Mutating a nanobody against a bacterial MarR family regulator

The starting design was a 122-residue nanobody, modelled against a mostly helical surface of its target, a bacterial DNA-binding transcriptional regulator of the MarR family. Every structure and outcome here was predicted by computation, and none came from an assay.

Target sequence: MTVVLYSTILYSMEVEEIKTYGGFLISQIKQLQGRAFEKMLKESGIDAFNGAQGRILYVLWERESLTISEIGHLTSLAKTTLTGMLDRMEESGLVERTADKKNRRQVIISITDKARRYKEEYDSVSERMNELFYKGFKKEEVDVFEDMLRHIIGNLEE

Starting binder sequence: QVQLVESGGGLVQAGGSLRLSCAASGLSPLVRAMGWFRQAPGKEREFVAAISWGGKTNYADSVKGRFTISRDNSKNTQYLQMNSLKPEDTAVYYCAASWRYRFTSVDEVDYWGQGTQVTVSS

The two are predicted to dock like this:
Amino acid sequence: MTVVLYSTILYSMEVEEIKTYGGFLISQIKQLQGRAFEKMLKESGIDAFNGAQGRILYVLWERESLTISEIGHLTSLAKTTLTGMLDRMEESGLVERTADKKNRRQVIISITDKARRYKEEYDSVSERMNELFYKGFKKEEVDVFEDMLRHIIGNLEE
Amino acid sequence: QVQLVESGGGLVQAGGSLRLSCAASGLSPLVRAMGWFRQAPGKEREFVAAISWGGKTNYADSVKGRFTISRDNSKNTQYLQMNSLKPEDTAVYYCAASWRYRFTSVDEVDYWGQGTQVTVSS
Repeated sequence: MTVVLYSTILYSMEVEEIKTYGGFLISQIKQLQGRAFEKMLKESGIDAFNGAQGRILYVLWERESLTISEIGHLTSLAKTTLTGMLDRMEESGLVERTADKKNRRQVIISITDKARRYKEEYDSVSERMNELFYKGFKKEEVDVFEDMLRHIIGNLEE
Repeated sequence: QVQLVESGGGLVQAGGSLRLSCAASGLSPLVRAMGWFRQAPGKEREFVAAISWGGKTNYADSVKGRFTISRDNSKNTQYLQMNSLKPEDTAVYYCAASWRYRFTSVDEVDYWGQGTQVTVSS
């Protein structure tokens, strides 16, 4: 009697530990989507930045200057990774750095005219990616899916 | 393009209730929370309530206990249940969305709706 109960509990714990697949599936989606998006950028003639840098530019296209800390929060990138990416983007003429005169511990990242000109092409590539990503889904299914993703992001960030 | 569309406003007697809805479309992936502000004639737009996708809520002191903000987990829609309404609740109510998961001032809002009128009569 006691042995059967313990075995059931242990089996339930093992099944429960592997019965949700969301994290693994998201990791697979990230890899597959990332490769597809890189290919679409190249096909569209965008060779000035890669997909990861494009996500930083997306934030800056929405708000043309931000602190490094703000960009890290909005992109979920570790500071060391973000700093290296911003160095390369500055070398490529996509962003500029300035010191915040009121708070010398903060660095302001601003988008350049060069980067601004890529927005329409990037939006077109993003639309192609979305058509592939959501092929076969209805609008209400996409809305539910994205709401759930935002909820998970909130759980992880809050 | 981001669109926030309010509904559910109208005329109600003091002590009554209204439920406002805000449906979002084209919502930026950077948005972390939605909420409500209101503006009475001759006054500045003031914070009412906000809810993050993680489910955390905050309220202005003037509405706490009377108003409840919620969202539909199946859609990008948020609701404001307004109970025990008073004439001083009369205002245009604006749906708001922010890149911040918590916000309380107009400067922190990234997207606004067009507003819906709520009028509370004696």

Residues were numbered sequentially along each chain, without an antibody scheme. The binder's CDR1 hydrogen bonded through its backbone to target R150 and lay against target Y58, V59 and E62. CDR2 met the target between D147 and E158, helped by a salt bridge from framework R71 to target D147. CDR3 reached target E62, R63, L74 and E158. All mutations were in the binder, and each mutant was compared with its parent, the best design up to that point.

The first mutant combined R32Y and G54T. In CDR1, R32 had formed a salt bridge with target E157, while in CDR2 the G54 backbone had hydrogen bonded to target E158. The prediction was that, should both mutations be made, recognition of the target would deteriorate greatly. No reliable complex emerged, and the parent stayed. Losing the charge pair or crowding the loop with a branched threonine could have been responsible.

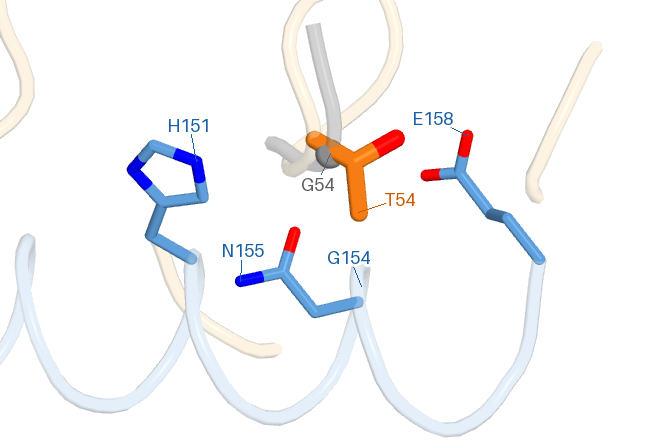
G54T overlaid on the parent's pose near target H151, G154, N155 and E158, with the old residue gray, the new one orange and target residues blue. The close-ups each come from a single predicted structure, whose polar contacts are dashed; the text follows the consensus of the predictions, so the two can differ.

Next came G54N with R100Y. G54 had its backbone bond to target E158, whereas R100 in CDR3 had no lasting contact. With this pair, the predicted affinity for the target fell, so it was dropped. N54 lay against target H151 and G154, hydrogen bonding to the latter's backbone and to N155 and E158. Y100 bonded to target E70 and rested on H73. However, binder S52 lost its bond to target E158, and binder W53 left target H151. The added contacts did not explain the decline.

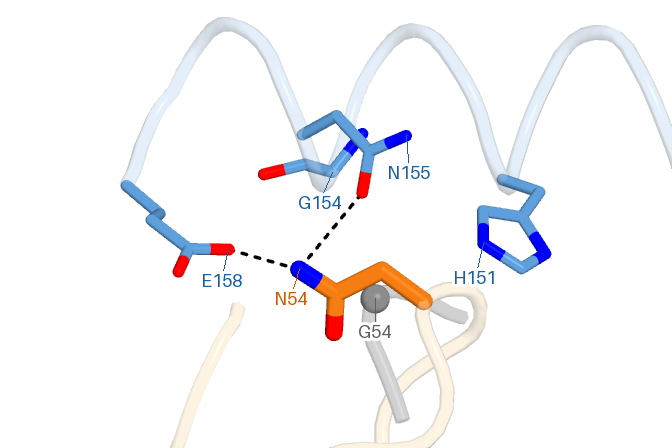
G54N beside target H151, G154, N155 and E158.

L27F and R32Q both altered CDR1, where the L27 backbone had bonded to target R150 and R32 had paired with target E157. Computed binding after these mutations was far weaker, and the parent was retained. The mutant could not be placed with confidence. Glutamine can hydrogen bond but carries no charge, so the missing salt bridge was again a suspect, although the bulkier phenylalanine may have contributed.

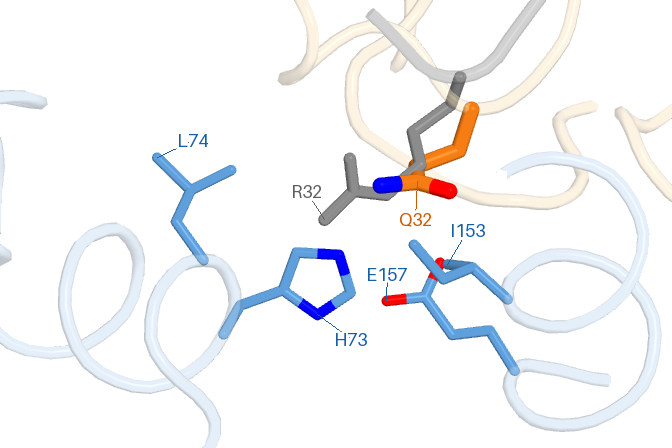
R32Q with target H73, L74, I153 and E157.

S52E and K56A changed CDR2. S52 had hydrogen bonded to target E158, which K56 had only grazed. Our calculations indicated that the pair strongly disfavored complex formation, and it was discarded. There was no dependable structure to inspect, but adding a negative charge and removing a positive one beside a target glutamate plausibly caused repulsion.

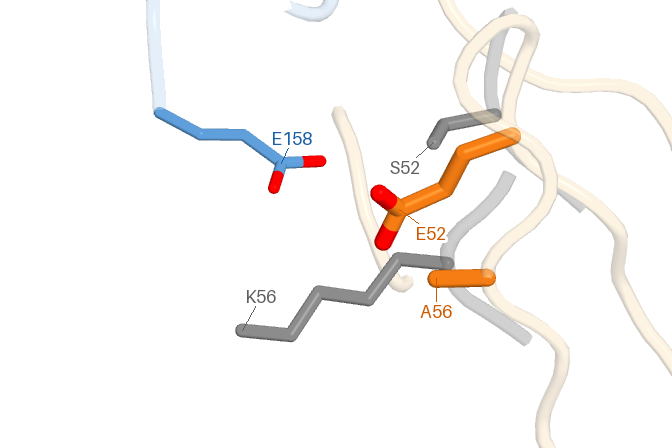
S52E and K56A beside target E158.

Another mutant joined K56G to E108S. K56 had brushed target E158, and E108 in CDR3 had no consistent partner. With these mutations, the modelled binder appeared to bind less tightly, leaving the parent in place. G56 still only skimmed the target and S108 stayed clear, while binder Y101 gained contact with target G154. These contacts explained little; a more flexible loop or a lost attraction to target E158 were possibilities.

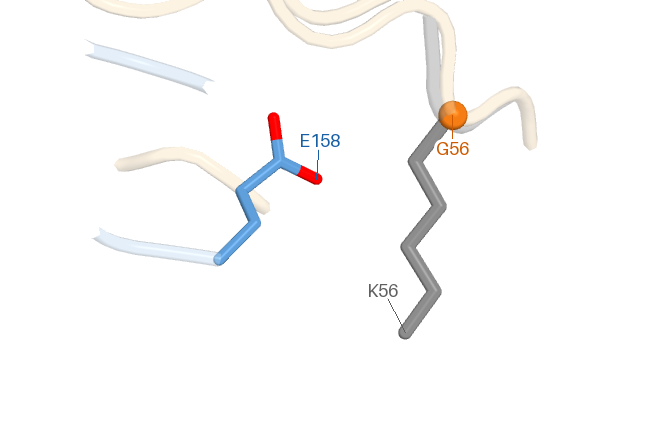
K56G next to target E158.

G54N was then paired with Y101Q. Both original residues had touched target E158, G54 through its backbone and Y101, in CDR3, by packing. Should these mutations be made, the models suggested, recognition would improve. N54 settled against target H151 and G154 and bonded to N155 and E158, while Q101 bonded to target E157. Binder K56 gained a salt bridge to target E158, although binder S52 and W53 lost the same contacts as in the earlier G54N mutant. Amides seemed to suit this polar helix end, but the result with asparagine depended on its companion mutation. This mutant became the parent.

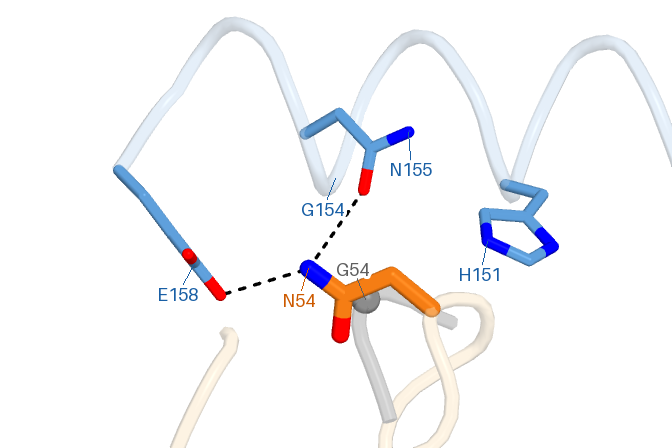
G54N among target H151, G154, N155 and E158.

V31Q and N54H followed. The V31 backbone in CDR1 had bonded to target R150, and N54 had bonded to target N155 and E158. With the two mutations, the computed affinity fell sharply, and neither was kept. No trustworthy pose was found. Glutamine might have disturbed CDR1, or the histidine ring might have fitted poorly where the small amide had been.

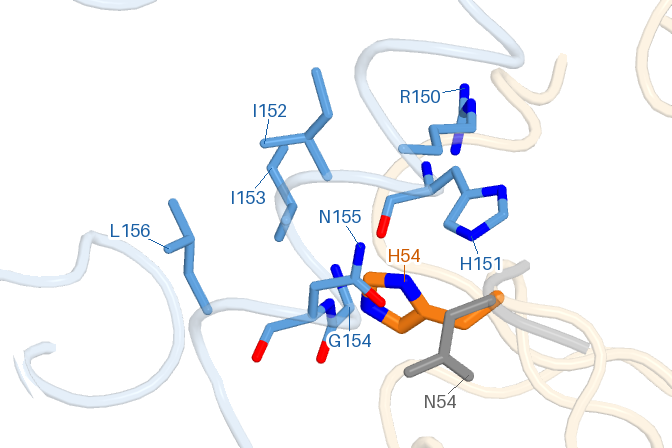
N54H overlaid on the parent's pose, with target residues R150 through L156.

N54H was also tried with P29V. P29 in CDR1 had rested on target Y58, and N54 had bridged target N155 and E158. Predicted binding after this pair was much weaker, so the parent stood. V29 still touched target Y58, and H54 kept its packing and its bond to target E158, but not the bond to N155. Binder S28 lost its backbone bond to target R150, binder R32 left target I153, and target D147 bonded to framework N73 instead of binder W53. Proline's rigidity may have organized CDR1, although histidine had now featured in two large declines.

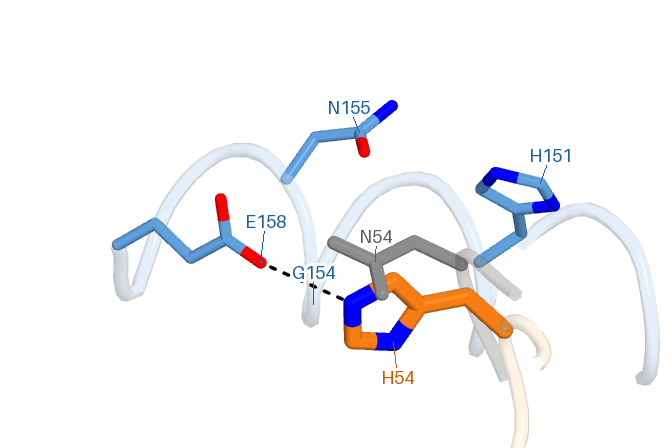
N54H facing target H151, G154, N155 and E158.

S28E came with Q101Y, which restored the original tyrosine. The S28 backbone in CDR1 had bonded to target R150, and Q101 to target E157. The calculations indicated that these mutations heavily disfavored complex formation, and they were set aside. The mutant's placement was uncertain. Losing the glutamine's bond, or bringing another carboxylate toward an acid-rich site, could each have mattered.

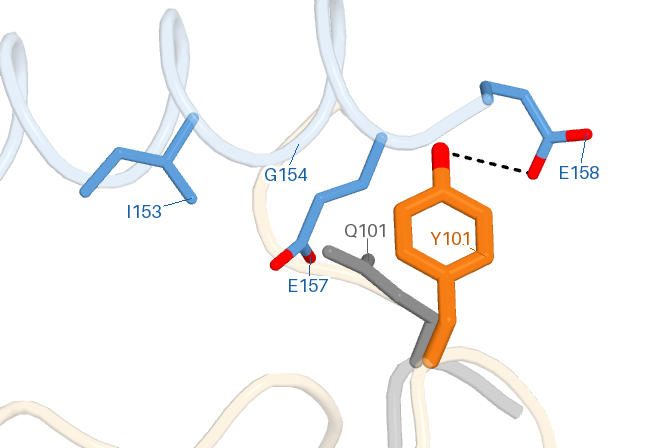
Q101Y near target I153, G154, E157 and E158.

In the mutant carrying R32K and Y111D, the replaced arginine had lain against target I153 and paired with E157, while the CDR3 tyrosine had bonded to target E62. With both changes, the binder appeared in the prediction to bind less tightly, and the parent remained. K32 kept the salt bridge and bonded to the backbone of target H73, but no longer touched I153. D111 made no lasting contact, and binder Q101 lost its bond to target E157. Lysine may have replaced arginine imperfectly, or aspartate may have been repelled by target E62.

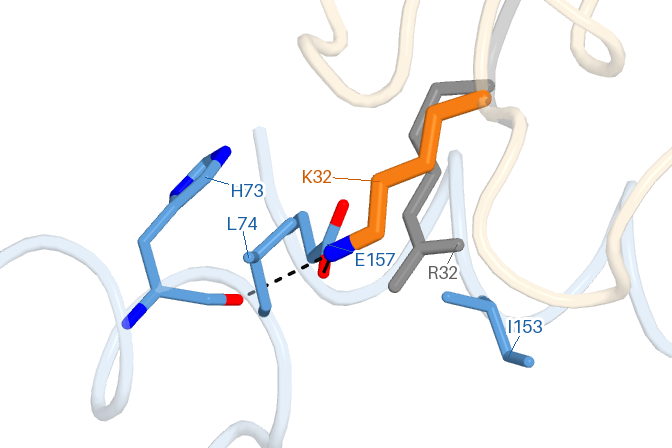
R32K with target H73, L74, I153 and E157.

N54Q and Y111W each enlarged a side chain. N54 had bonded to target N155 and E158, and Y111 to target E62. Were both mutations made, recognition was expected to deteriorate, so neither was carried forward. Q54 kept its packing and its bond to target E158 but, like histidine, missed N155. W111 scarcely reached target E62. Asparagine's shorter reach and tyrosine's hydroxyl probably matched their partners better.

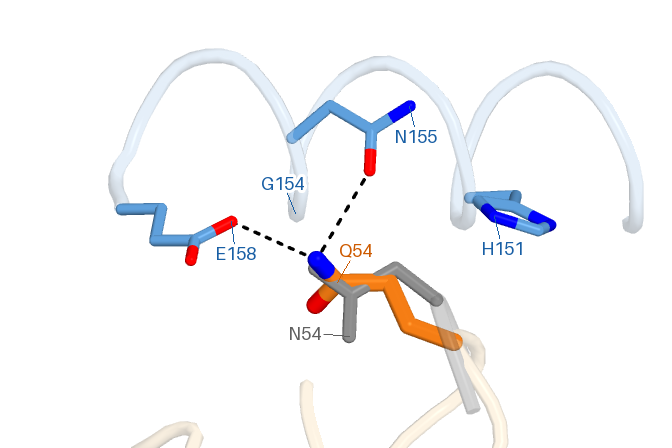
N54Q beside target H151, G154, N155 and E158.

R32Y returned alongside D110Y. R32 had formed a salt bridge with target E157, and D110 in CDR3 another with target R63. With the two tyrosines, the modelled affinity fell steeply, and the parent was unchanged. No convincing complex was obtained. Neutral rings could not have replaced either charge pair, a likely reason for the decline.

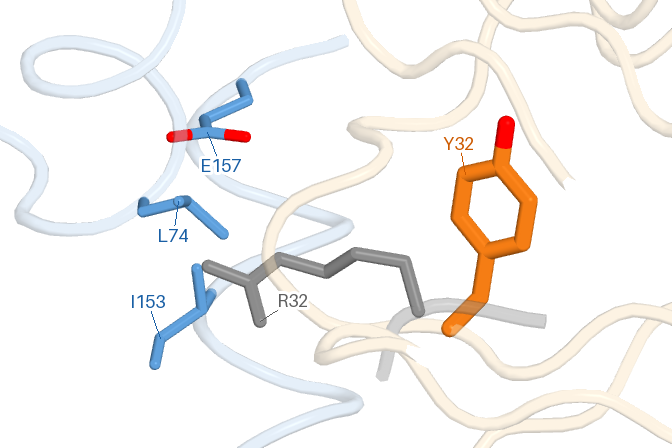
R32Y near target L74, I153 and E157.

L30K was combined with R100Y. In this parent, L30 in CDR1 had packed against target V59, and R100 had no stable partner. Computed binding after these mutations was stronger, and the mutant became the parent. K30 touched target V59 and L74 and formed a salt bridge with E62, while Y100 lay against target H73. Binder W99 left target E62, gaining contact with target L66 and a backbone bond to H73, and the binder's D110 backbone bonded to target R63. Lysine plausibly served twice, packing with its hydrocarbon stem and pairing with its charged tip, though its effect was not separated from the tyrosine's.

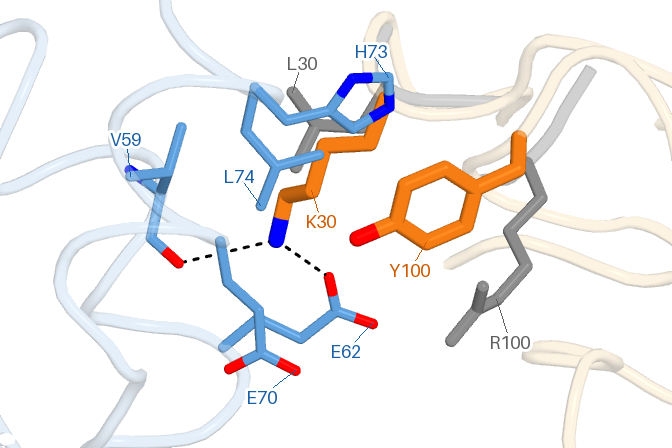
L30K and R100Y with target V59, E62, E70, H73 and L74.

L27Q and W99T came next. L27 had packed against target R150 and bonded to it through the backbone. W99 had covered target R63, L66 and L74, with a backbone bond to H73. Our calculations indicated that the pair greatly disfavored complex formation, and it was rejected. No reliable arrangement resulted. Threonine was probably too small to cover the tryptophan's patch, although losing the leucine may also have hurt.

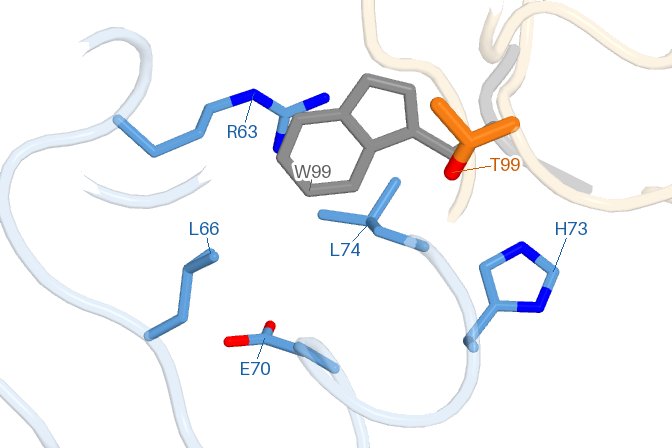
W99T facing target R63, L66, E70, H73 and L74.

S28T and T104S added a methyl group in CDR1 and removed one in CDR3. The S28 backbone had bonded to target R150, and T104 had made no persistent contact. With these mutations, the modelled binder appeared to bind more tightly, and both passed into the new parent. T28 kept the backbone bond, and S104 remained unengaged. The contacts did not account for the gain, which may have reflected loop shape.

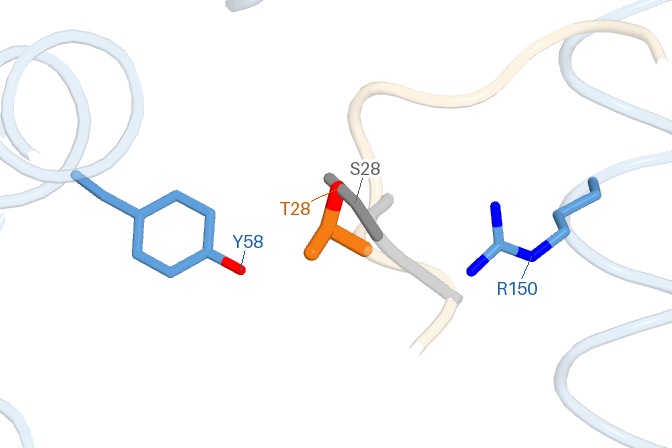
S28T beside target Y58 and R150.

W53Y was tried with R102K. W53 in CDR2 had lain against target D147 and R150 and hydrogen bonded to the aspartate, while R102 in CDR3 had no regular contact. Should these mutations be made, the prediction ran, recognition would continue essentially unaltered. The parent was kept. Y53 left target D147 but still touched R150 and gained a backbone bond to H151, and K102 stayed free. One aromatic residue apparently stood in for another by exchanging contacts.

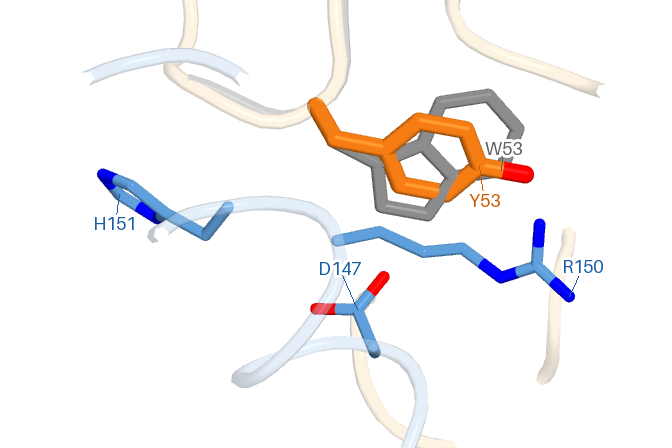
W53Y with target D147, R150 and H151.

Y100R and Q101G changed neighbors in CDR3. Y100 had rested on target H73, and Q101 had bonded to target E157. With this pair, the predicted affinity fell markedly, and the parent stayed. The binder could not be positioned reliably. Earlier parents had accommodated R100, so suspicion leaned toward glycine, which removed the amide and may have loosened the loop, but neither mutation was tested alone.

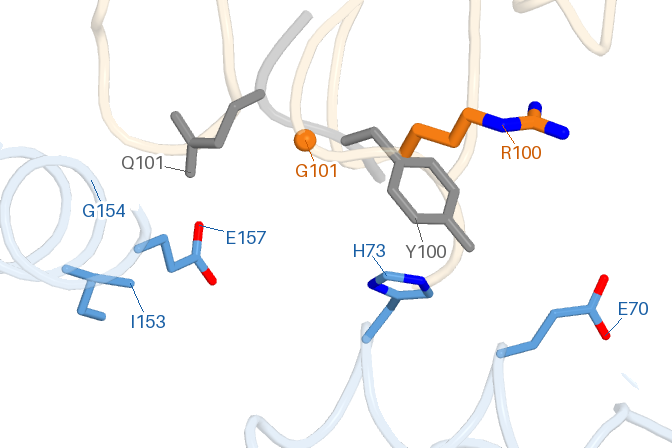
Y100R and Q101G near target E70, H73, I153, G154 and E157.

The best design overall carried S28T, L30K, G54N, R100Y, Y101Q and T104S. It was predicted to bind far better than the starting design, with moderate confidence in its modelled interface.

Final binder sequence: QVQLVESGGGLVQAGGSLRLSCAASGLTPKVRAMGWFRQAPGKEREFVAAISWNGKTNYADSVKGRFTISRDNSKNTQYLQMNSLKPEDTAVYYCAASWYQRFSSVDEVDYWGQGTQVTVSS

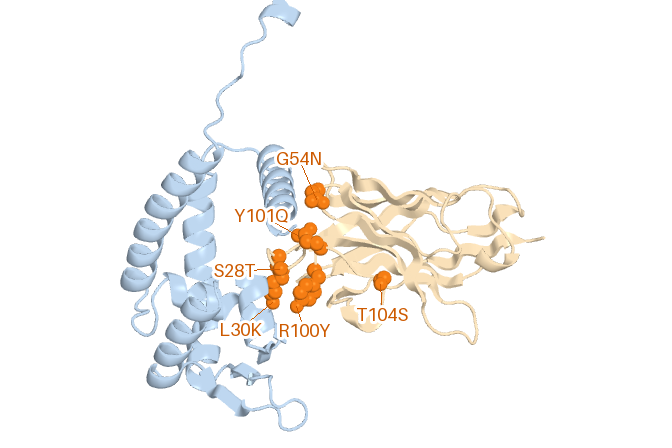
The whole final complex, with the target pale blue, the binder pale orange and side chains that differ from the start as orange spheres.

Taken together, the predictions favored a binder that met the target's acidic residues with positive charges and hydrogen bonds. Binder K30, R32, K56 and R71 paired with target E62, E157, E158 and D147, respectively. The preferred design also had a short amide at binder position 54 reaching target N155, glutamine at 101 for target E157, and tyrosine at 111 for target E62. Aromatic residues supplied packing, with binder W99 over target R63, L66 and L74, binder Y100 on target H73, and either tryptophan or tyrosine at 53 against target R150. The CDR1 backbone held that same arginine, while binder P29 rested on target Y58 and binder D110 met target R63.

The predictions disfavored mutants that removed the positive charge at binder position 32 or 56, enlarged N54, shrank W99, replaced Q101, or introduced an acid at 28, 52 or 111. Because mutations always came in pairs, each of these preferences remained an inference about the individual position.